# Design review: a nanobody against a Citrobacter fimbrial protein

Target, Citrobacter fimbrial protein: MAGIHSAQADDNLKFSGFLVMDPCELDPDTSDVEVSFGTIVDKYLYLNQRTHSQQFVINLKDCDIDSGNIVQMTFSGTPSTELPGYIVPSSGEKTGIAVGMERVVNDGSGPIVQLLPFNEAMPTSPLFNGTTTLRFRAFIQGIPSAIASHSIVRGNFSAVATFTIEYP

Starting nanobody, numbered sequentially: QVQLQESGGGLVQAGGSLRLSCAASGRTLSTGSMAWFRQTPGKEREFVAAISAKGGITLYADSVKGRLTISRGNAKNTVSLQMNVLKPDDTAVYYCAAFDKEGGPWKRYWGQGTQVTVSS

A model of the two together, with the target as the first chain:
């Protein structure tokens, strides 16, 4: 048997969610979504303030709603105090990092990035009867005070978010 | 109960502009989105644009991107739709919608509609 090699423990984000929804069904393949950022080097955050985004999807199926209607969606988690609309890892603000969410929209002059606040109801893409794919991106943001004082905490971290999609 | 009243519709030549407004009354809509839909005779209402309660999140139908702009007033009980470069296909009754969750499940409210007619 080849020798066992220890990999360095990396800071990772486990973005987990589940859905309680009526009148659609959450596709079981996307009912629990984990987003991994791989190795995040604190010096990268000091230089760049945030990571690149990682895409994830939530699939809805068997929807029984009026075509072209919109619904209200909320992603919920422990809010950051320094970064409104962001959430923090389970260890809290003291980690020096927060989780942000965004999507790409086309405004007619090209793609733009729209930040999506946690803990705030927002309109989501129009849902049709049948199947809808909702596309989101998550990233890690250095908290401003932690960047300024070079105090981002190293080590493993995790964050948990839940999402709800509600039809009025 | 929330009541919605649209205004600003009318007749305009192709290429022209209109600004629609919608005012909510009954109570303040602090937690929900507001939106515009439109309908031509014989078809289902179609989504046009939506804006979150705080105004930071907008959503547009593909058919109107780059031409229409949704905005929300400081009091959060008004929504406007600036319509530029209008086309005859934009002719429809435009309905304001509001979404509200205070004290219960989400509810959707509709206005009575305002006619927009774009002549070629």
């Amino acid at each position: 048997m080849a020798g066992i090699h220890s990999a360095q423990a990396d800071d990772n984000l486990k973005f987990s969610g589940f859905l309680v929804m009526d009148p659609c069904e959450l596709d079981p393949d996307t009912s629990d979504v984990e987003v991994s950022f791989g190795t995040i080097v604190d010096k990268y955050l000091y230089l760049n303030q945030r990571t690149h985004s990682q895409q994830f999807v939530i699939n809805l199926k068997d929807c029984d709603i009026d075509s072209g209607n919109i619904v209200q969606m909320t992603f919920s988690g422990t809010p950051s105090t320094e970064l409104p609309g962001y959430i923090v890892p389970s260890s809290g603000e003291k980690t020096g990092i927060a989780v942000g969410m965004e999507r790409v929209v086309n405004d007619g002059s090209g793609p733009i990035v729209q930040l999506l606040p946690f803990n705030e109801a927002m309109p989501t893409s129009p849902l049709f009867n049948g199947t809808t794919t909702l596309r989101f991106r998550a990233f890690i943001q250095g908290i401003p005070s932690a960047i300024a004082s070079h105090s981002i905490v190293r080590g493993n971290f995790s964050a948990v978010a839940t999402f709800t999609i509600e039809y009025p | 109960q929330v009541q919605l009243q649209e205004s600003g519709g009318g007749l305009v030549q192709a290429g022209g502009s209109l600004r629609l407004s919608c005012a909510a009354s009954g109570r303040t809509l602090s937690t929900g989105s507001m939106a515009w839909f439109r309908q031509t005779p014989g078809k289902e209402r179609e989504f046009v644009a939506a804006i979150s309660a705080k105004g930071g999140i907008t959503l547009y139908a593909d058919s109107v991107k780059g031409r229409l702009t949704i905005s929300r007033g400081n009091a959060k009980n008004t929504v406007s739709l600036q319509m530029n470069v209008l086309k005859p296909d934009d002719t429809a009754v435009y309905y304001c919608a509001a979404f509200d969750k205070e004290g219960g499940p989400w509810k959707r409210y509709w206005g009575q509609g305002t006619q927009v007619t774009v002549s070629s």

All structures and binding outcomes here were estimated by computation, and none has been measured.

## CDR1, CDR2 and the CDR3 tryptophan

Round 1 made S33R in CDR1, where Ser33 hydrogen-bonded to target Gln72 and rested on Pro123. The mutation likely made the nanobody a far looser binder than the starting design, which served as the reference. No reliable complex emerged, perhaps because arginine was too long for this site.

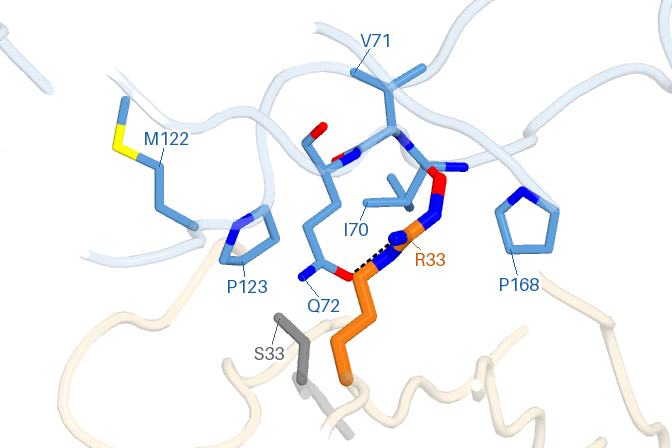
S33R near target Gln72 and Pro123, with the old side chain gray, the new one orange and target residues blue. Throughout, dashed lines are the polar contacts of just the one model drawn; some don't hold up in repeat predictions, and the text doesn't count them.

Round 2 tried K54D in CDR2, where Lys54 lay against target Glu120. Once it was introduced, the predicted interaction weakened sharply. Asp54 met target Pro84 instead, and neighboring residues lost contacts with target Met122 and Arg103. Repulsion between aspartate and Glu120 plausibly shifted the pose.

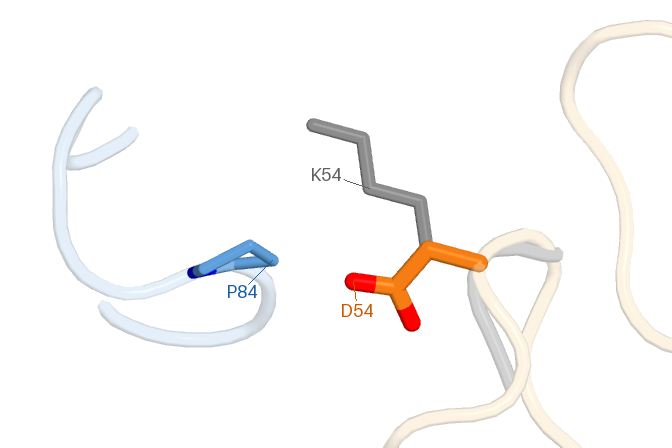
K54D near target Pro84, with the old binder laid onto the new pose.

Round 3 made W106H in CDR3. Trp106 touched target Gln72, Ala121, Glu166 and Pro168 and hydrogen-bonded to Glu166. With histidine in place, the target was predicted to be engaged worse than by the reference. His106 contacted only target Met21, suggesting that the smaller ring could not span the tryptophan's site.

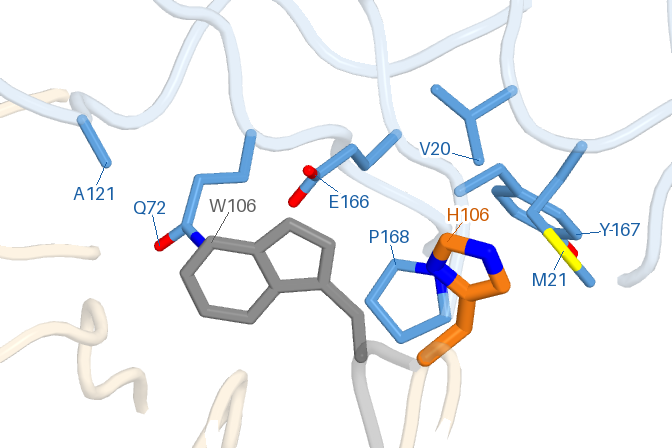
W106H with target Met21, Gln72, Glu166 and Pro168.

Round 4, S33K+I57T+W106Y, changed both binder residues that hydrogen-bonded to target Gln72 or Glu166, plus Ile57, which covered target Gln114, Leu116, Pro117 and Met122. Computed affinity decreased greatly. The variant had no dependable pose, and the loss could not be assigned to one mutation.

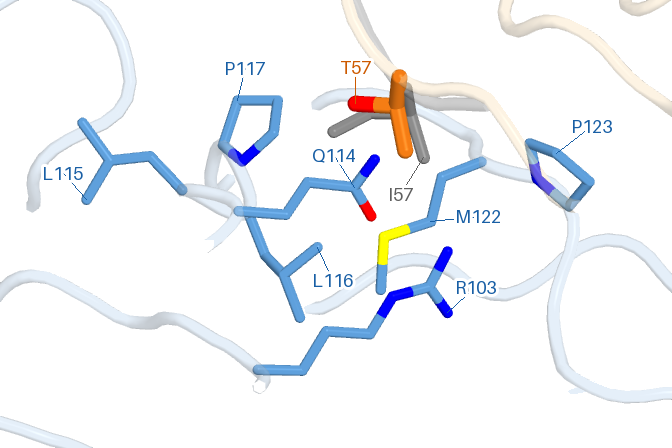
I57T laid onto the earlier pose, near target Leu116, Pro117 and Met122.

Round 5 tried S33F, replacing the serine beside target Gln72 and Pro123. This likely made the binder looser than the reference. Phe33 touched both and reached target Ile70 and Val71, but CDR2 lost contacts with target Gln114 and Arg103. The bulky ring may have gained local packing at that loop's expense.

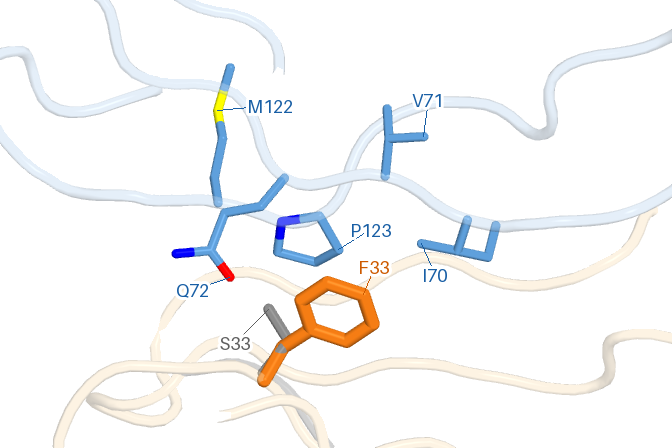
S33F among target Ile70, Val71, Gln72 and Pro123.

Round 6, S33L+I57N+R108A, altered the same serine, the isoleucine on the target's Leu116 patch, and Arg108, which hydrogen-bonded to target Asn69 and leaned on Pro168. The modelled interaction weakened severely, leaving no trustworthy pose. Polar asparagine on a largely hydrophobic patch was one possible cause.

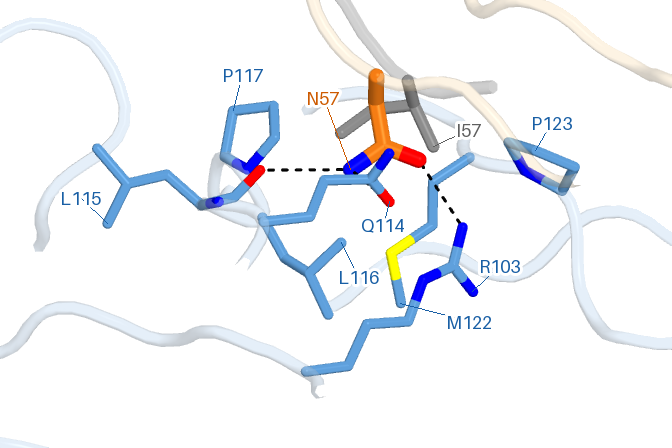
I57N near target Leu116, Pro117 and Met122.

## CDR2 and the Leu116 to Pro123 surface

Round 7 combined S52D+G56A+T58D. Ser52 grazed target Glu120, Ala121 and Pro123, Gly56 brushed Gln114, and the Thr58 backbone hydrogen-bonded to target Arg103 and Gln114. With these mutations in place, predicted engagement was worse than the reference's. Asp58 still bonded to both partners and binder Lys54 gained a salt bridge to Glu120, so the contacts did not explain the decline.

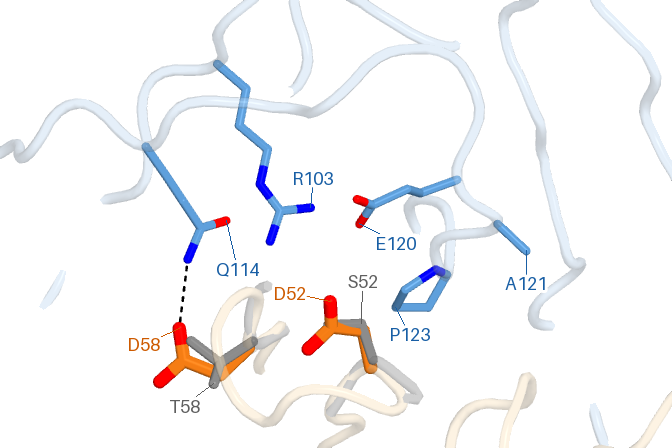
T58D and S52D with target Arg103, Gln114, Glu120 and Pro123.

Round 8 made I57L, at the isoleucine covering target Gln114, Leu116, Pro117 and Met122. Expected affinity roughly held, and the reference was kept. Leucine touched the same residues, consistent with its similar size and hydrophobicity.

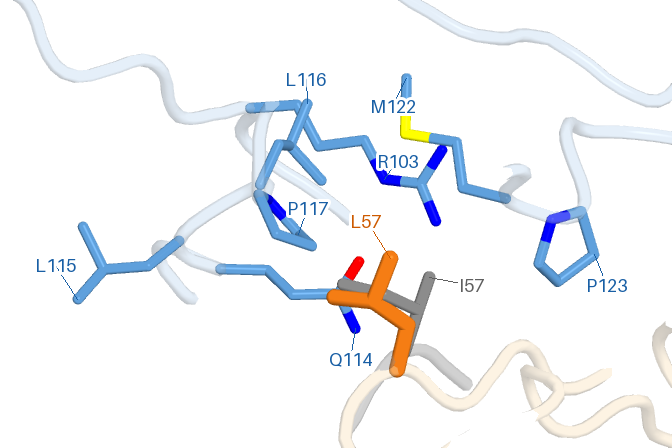
I57L beside target Gln114, Leu116, Pro117 and Met122.

Round 9 combined I51W+L59I+W106N. Ile51 skimmed target Pro123, Leu59 sat on target Thr124 and Ser125, and Trp106 occupied the Glu166 site. The set likely made a much looser binder, and no convincing complex was found. Losing tryptophan probably contributed, given round 3, although the effects were not separated.

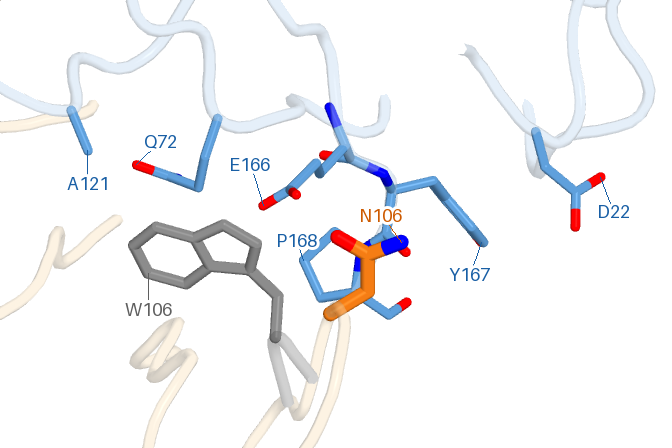
W106N laid onto the earlier pose, near target Gln72, Glu166 and Pro168.

Round 10 made I57V, again at the isoleucine spanning target Gln114, Leu116, Pro117 and Met122. Once it was introduced, the predicted interaction strengthened, and this variant became the reference. Val57 gave up Gln114, kept the others and reached target Pro123. A shorter nonpolar side chain may have let the loop settle more comfortably.

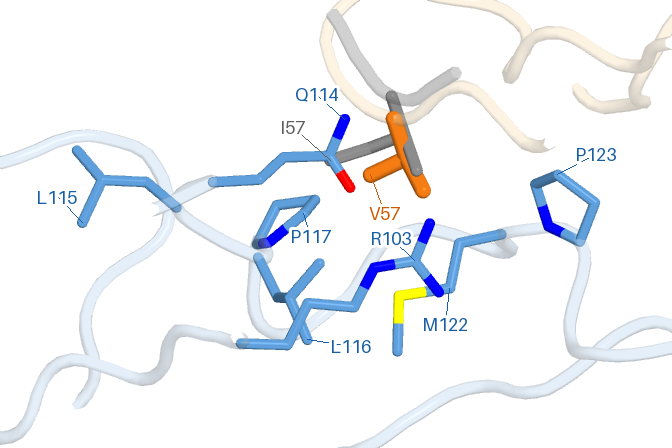
I57V beside target Leu116, Pro117, Met122 and Pro123.

## CDR2 margins and CDR3 position 108

Round 11 added I51V+G56S+R108P to the Val57 reference. Ile51 lightly touched target Pro123, Gly56 grazed target Gln114 and Leu115, and Arg108 bonded to target Asn69. The target was predicted to be engaged less well. Binder Ser56 and Ser52 gained hydrogen bonds to target Glu120, and Pro108 met target Pro168. Lost bonds to target Asn69 and Arg103 and reduced packing on Pro123 may have outweighed those gains.

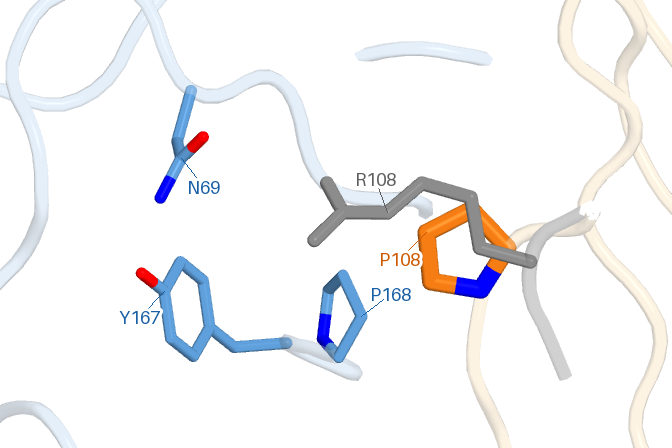
R108P near target Asn69, Tyr167 and Pro168.

Round 12 tried S52G, at a serine in marginal contact with target Ala121, Met122 and Pro123. Computed affinity stayed about level, and the mutation was not carried forward. Gly52 only brushed Pro123, suggesting that the hydroxyl contributed little in this background.

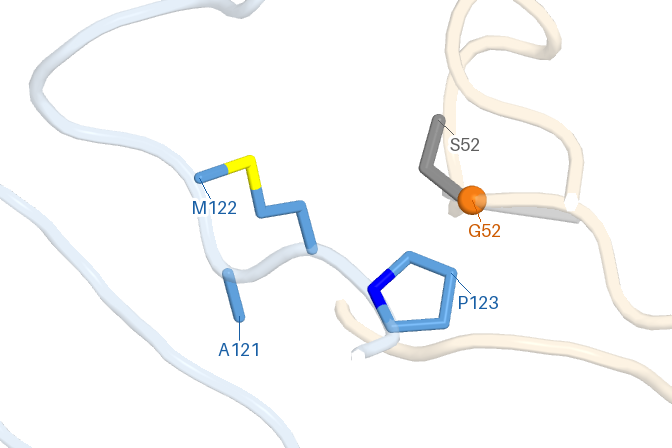
S52G beside target Ala121, Met122 and Pro123.

Round 13 made R108K, replacing the arginine bonded to target Asn69. It likely left the binder neither tighter nor looser, and the reference stood. Lys108 hydrogen-bonded to the backbone of target Gly68, apparently an even trade.

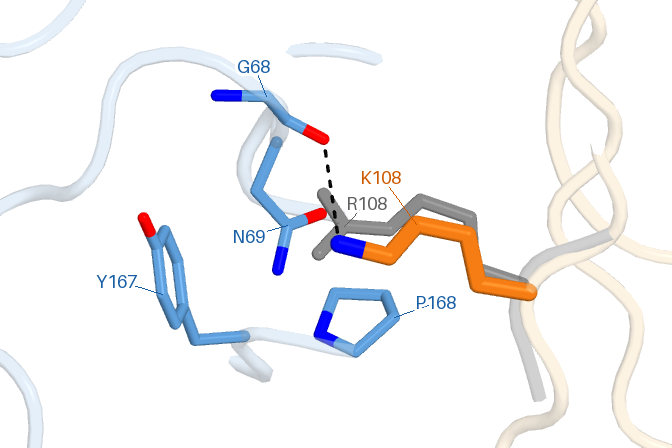
R108K near target Gly68, Asn69 and Pro168.

## CDR1 and CDR2 around target Gln72 and Pro123

Round 14, S33D+S52D+R108V, replaced the two serines near target Pro123 and the arginine bonded to target Asn69. The modelled interaction weakened drastically, with no credible pose. Added negative charge near target Glu120 may have hurt, but no mutation was isolated.

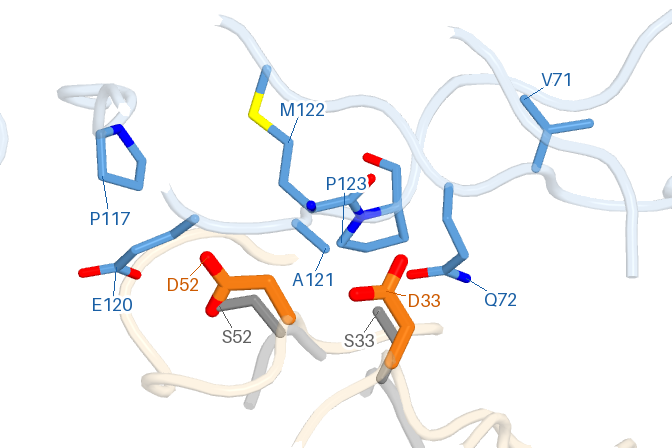
S33D and S52D laid onto the earlier pose, near target Gln72, Glu120 and Pro123.

Round 15 combined A35R+S52D+L59E. Ala35 and Ser52 grazed target Ile70 and Ala121 to Pro123 respectively, while Leu59 rested on target Thr124 and Ser125. With these in place, predicted engagement was far worse than the reference's. The complex could not be modelled reliably, possibly because the new charges faced uncharged surface.

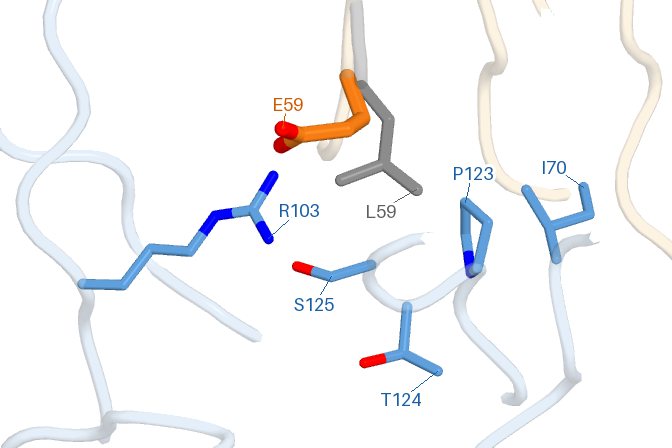
L59E laid onto the earlier pose, near target Pro123, Thr124 and Ser125.

Round 16 combined T31S+S33V+R108K. Thr31 skimmed target Ala121, Ser33 contacted target Gln72 and Pro123, and Arg108 bonded to target Asn69. As a result, predicted affinity increased, and the variant became the reference. Val33 hydrogen-bonded to Gln72 through its backbone and nestled against target Gln72, Ala121, Met122 and Pro123. Ser31 remained peripheral, and Lys108 lay on target Pro168. Binder Ser52 and Ala53 gained hydrogen bonds to target Glu120 and Ala121, while Val57 and Thr58 gave up some contacts. Valine's compact packing was a plausible cause, since R108K alone had been neutral, but S33V was never tried singly.

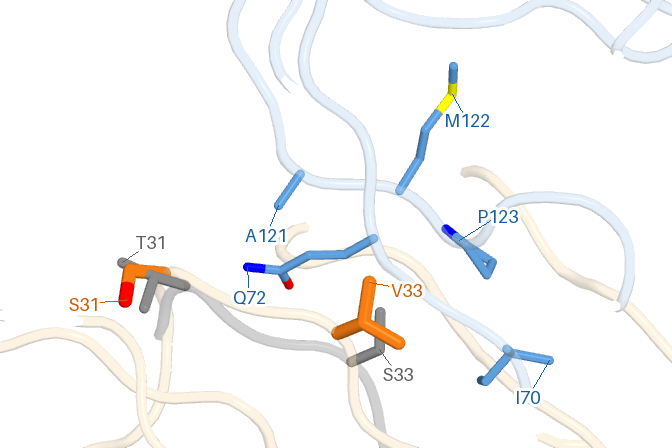
S33V and T31S with target Gln72, Ala121, Met122 and Pro123.

## The whole interface

The best design carried T31S+S33V+I57V+R108K and was predicted to bind far better than the start, with a confidently modelled interface.

Its sequence: QVQLQESGGGLVQAGGSLRLSCAASGRTLSSGVMAWFRQTPGKEREFVAAISAKGGVTLYADSVKGRLTISRGNAKNTVSLQMNVLKPDDTAVYYCAAFDKEGGPWKKYWGQGTQVTVSS

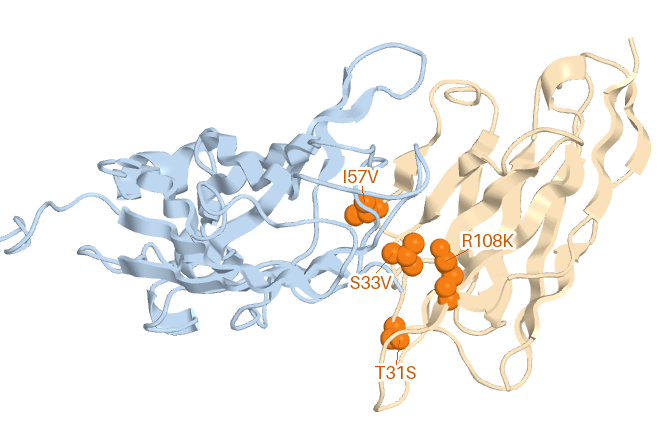
The final complex, with the target pale blue, the binder pale orange and side chains that differ from the start as orange spheres.

The predictions favored compact hydrophobic side chains at binder positions 33 and 57: valine against target Gln72 and Ala121 to Pro123, and valine on target Leu116 and Pro117. They also favored keeping Trp106 against target Gln72 and Glu166, and Lys54 beside target Glu120. Position 108 accepted arginine or lysine, and position 52 serine or glycine. Binder Phe37, Phe47, Leu59 and Phe99 supplied further nonpolar packing, though none was mutated alone.

The predictions disfavored arginine or phenylalanine at 33, aspartate at 54 and replacement of Trp106. Every variant that added an acidic residue to CDR2 fared worse, although only K54D showed this in isolation.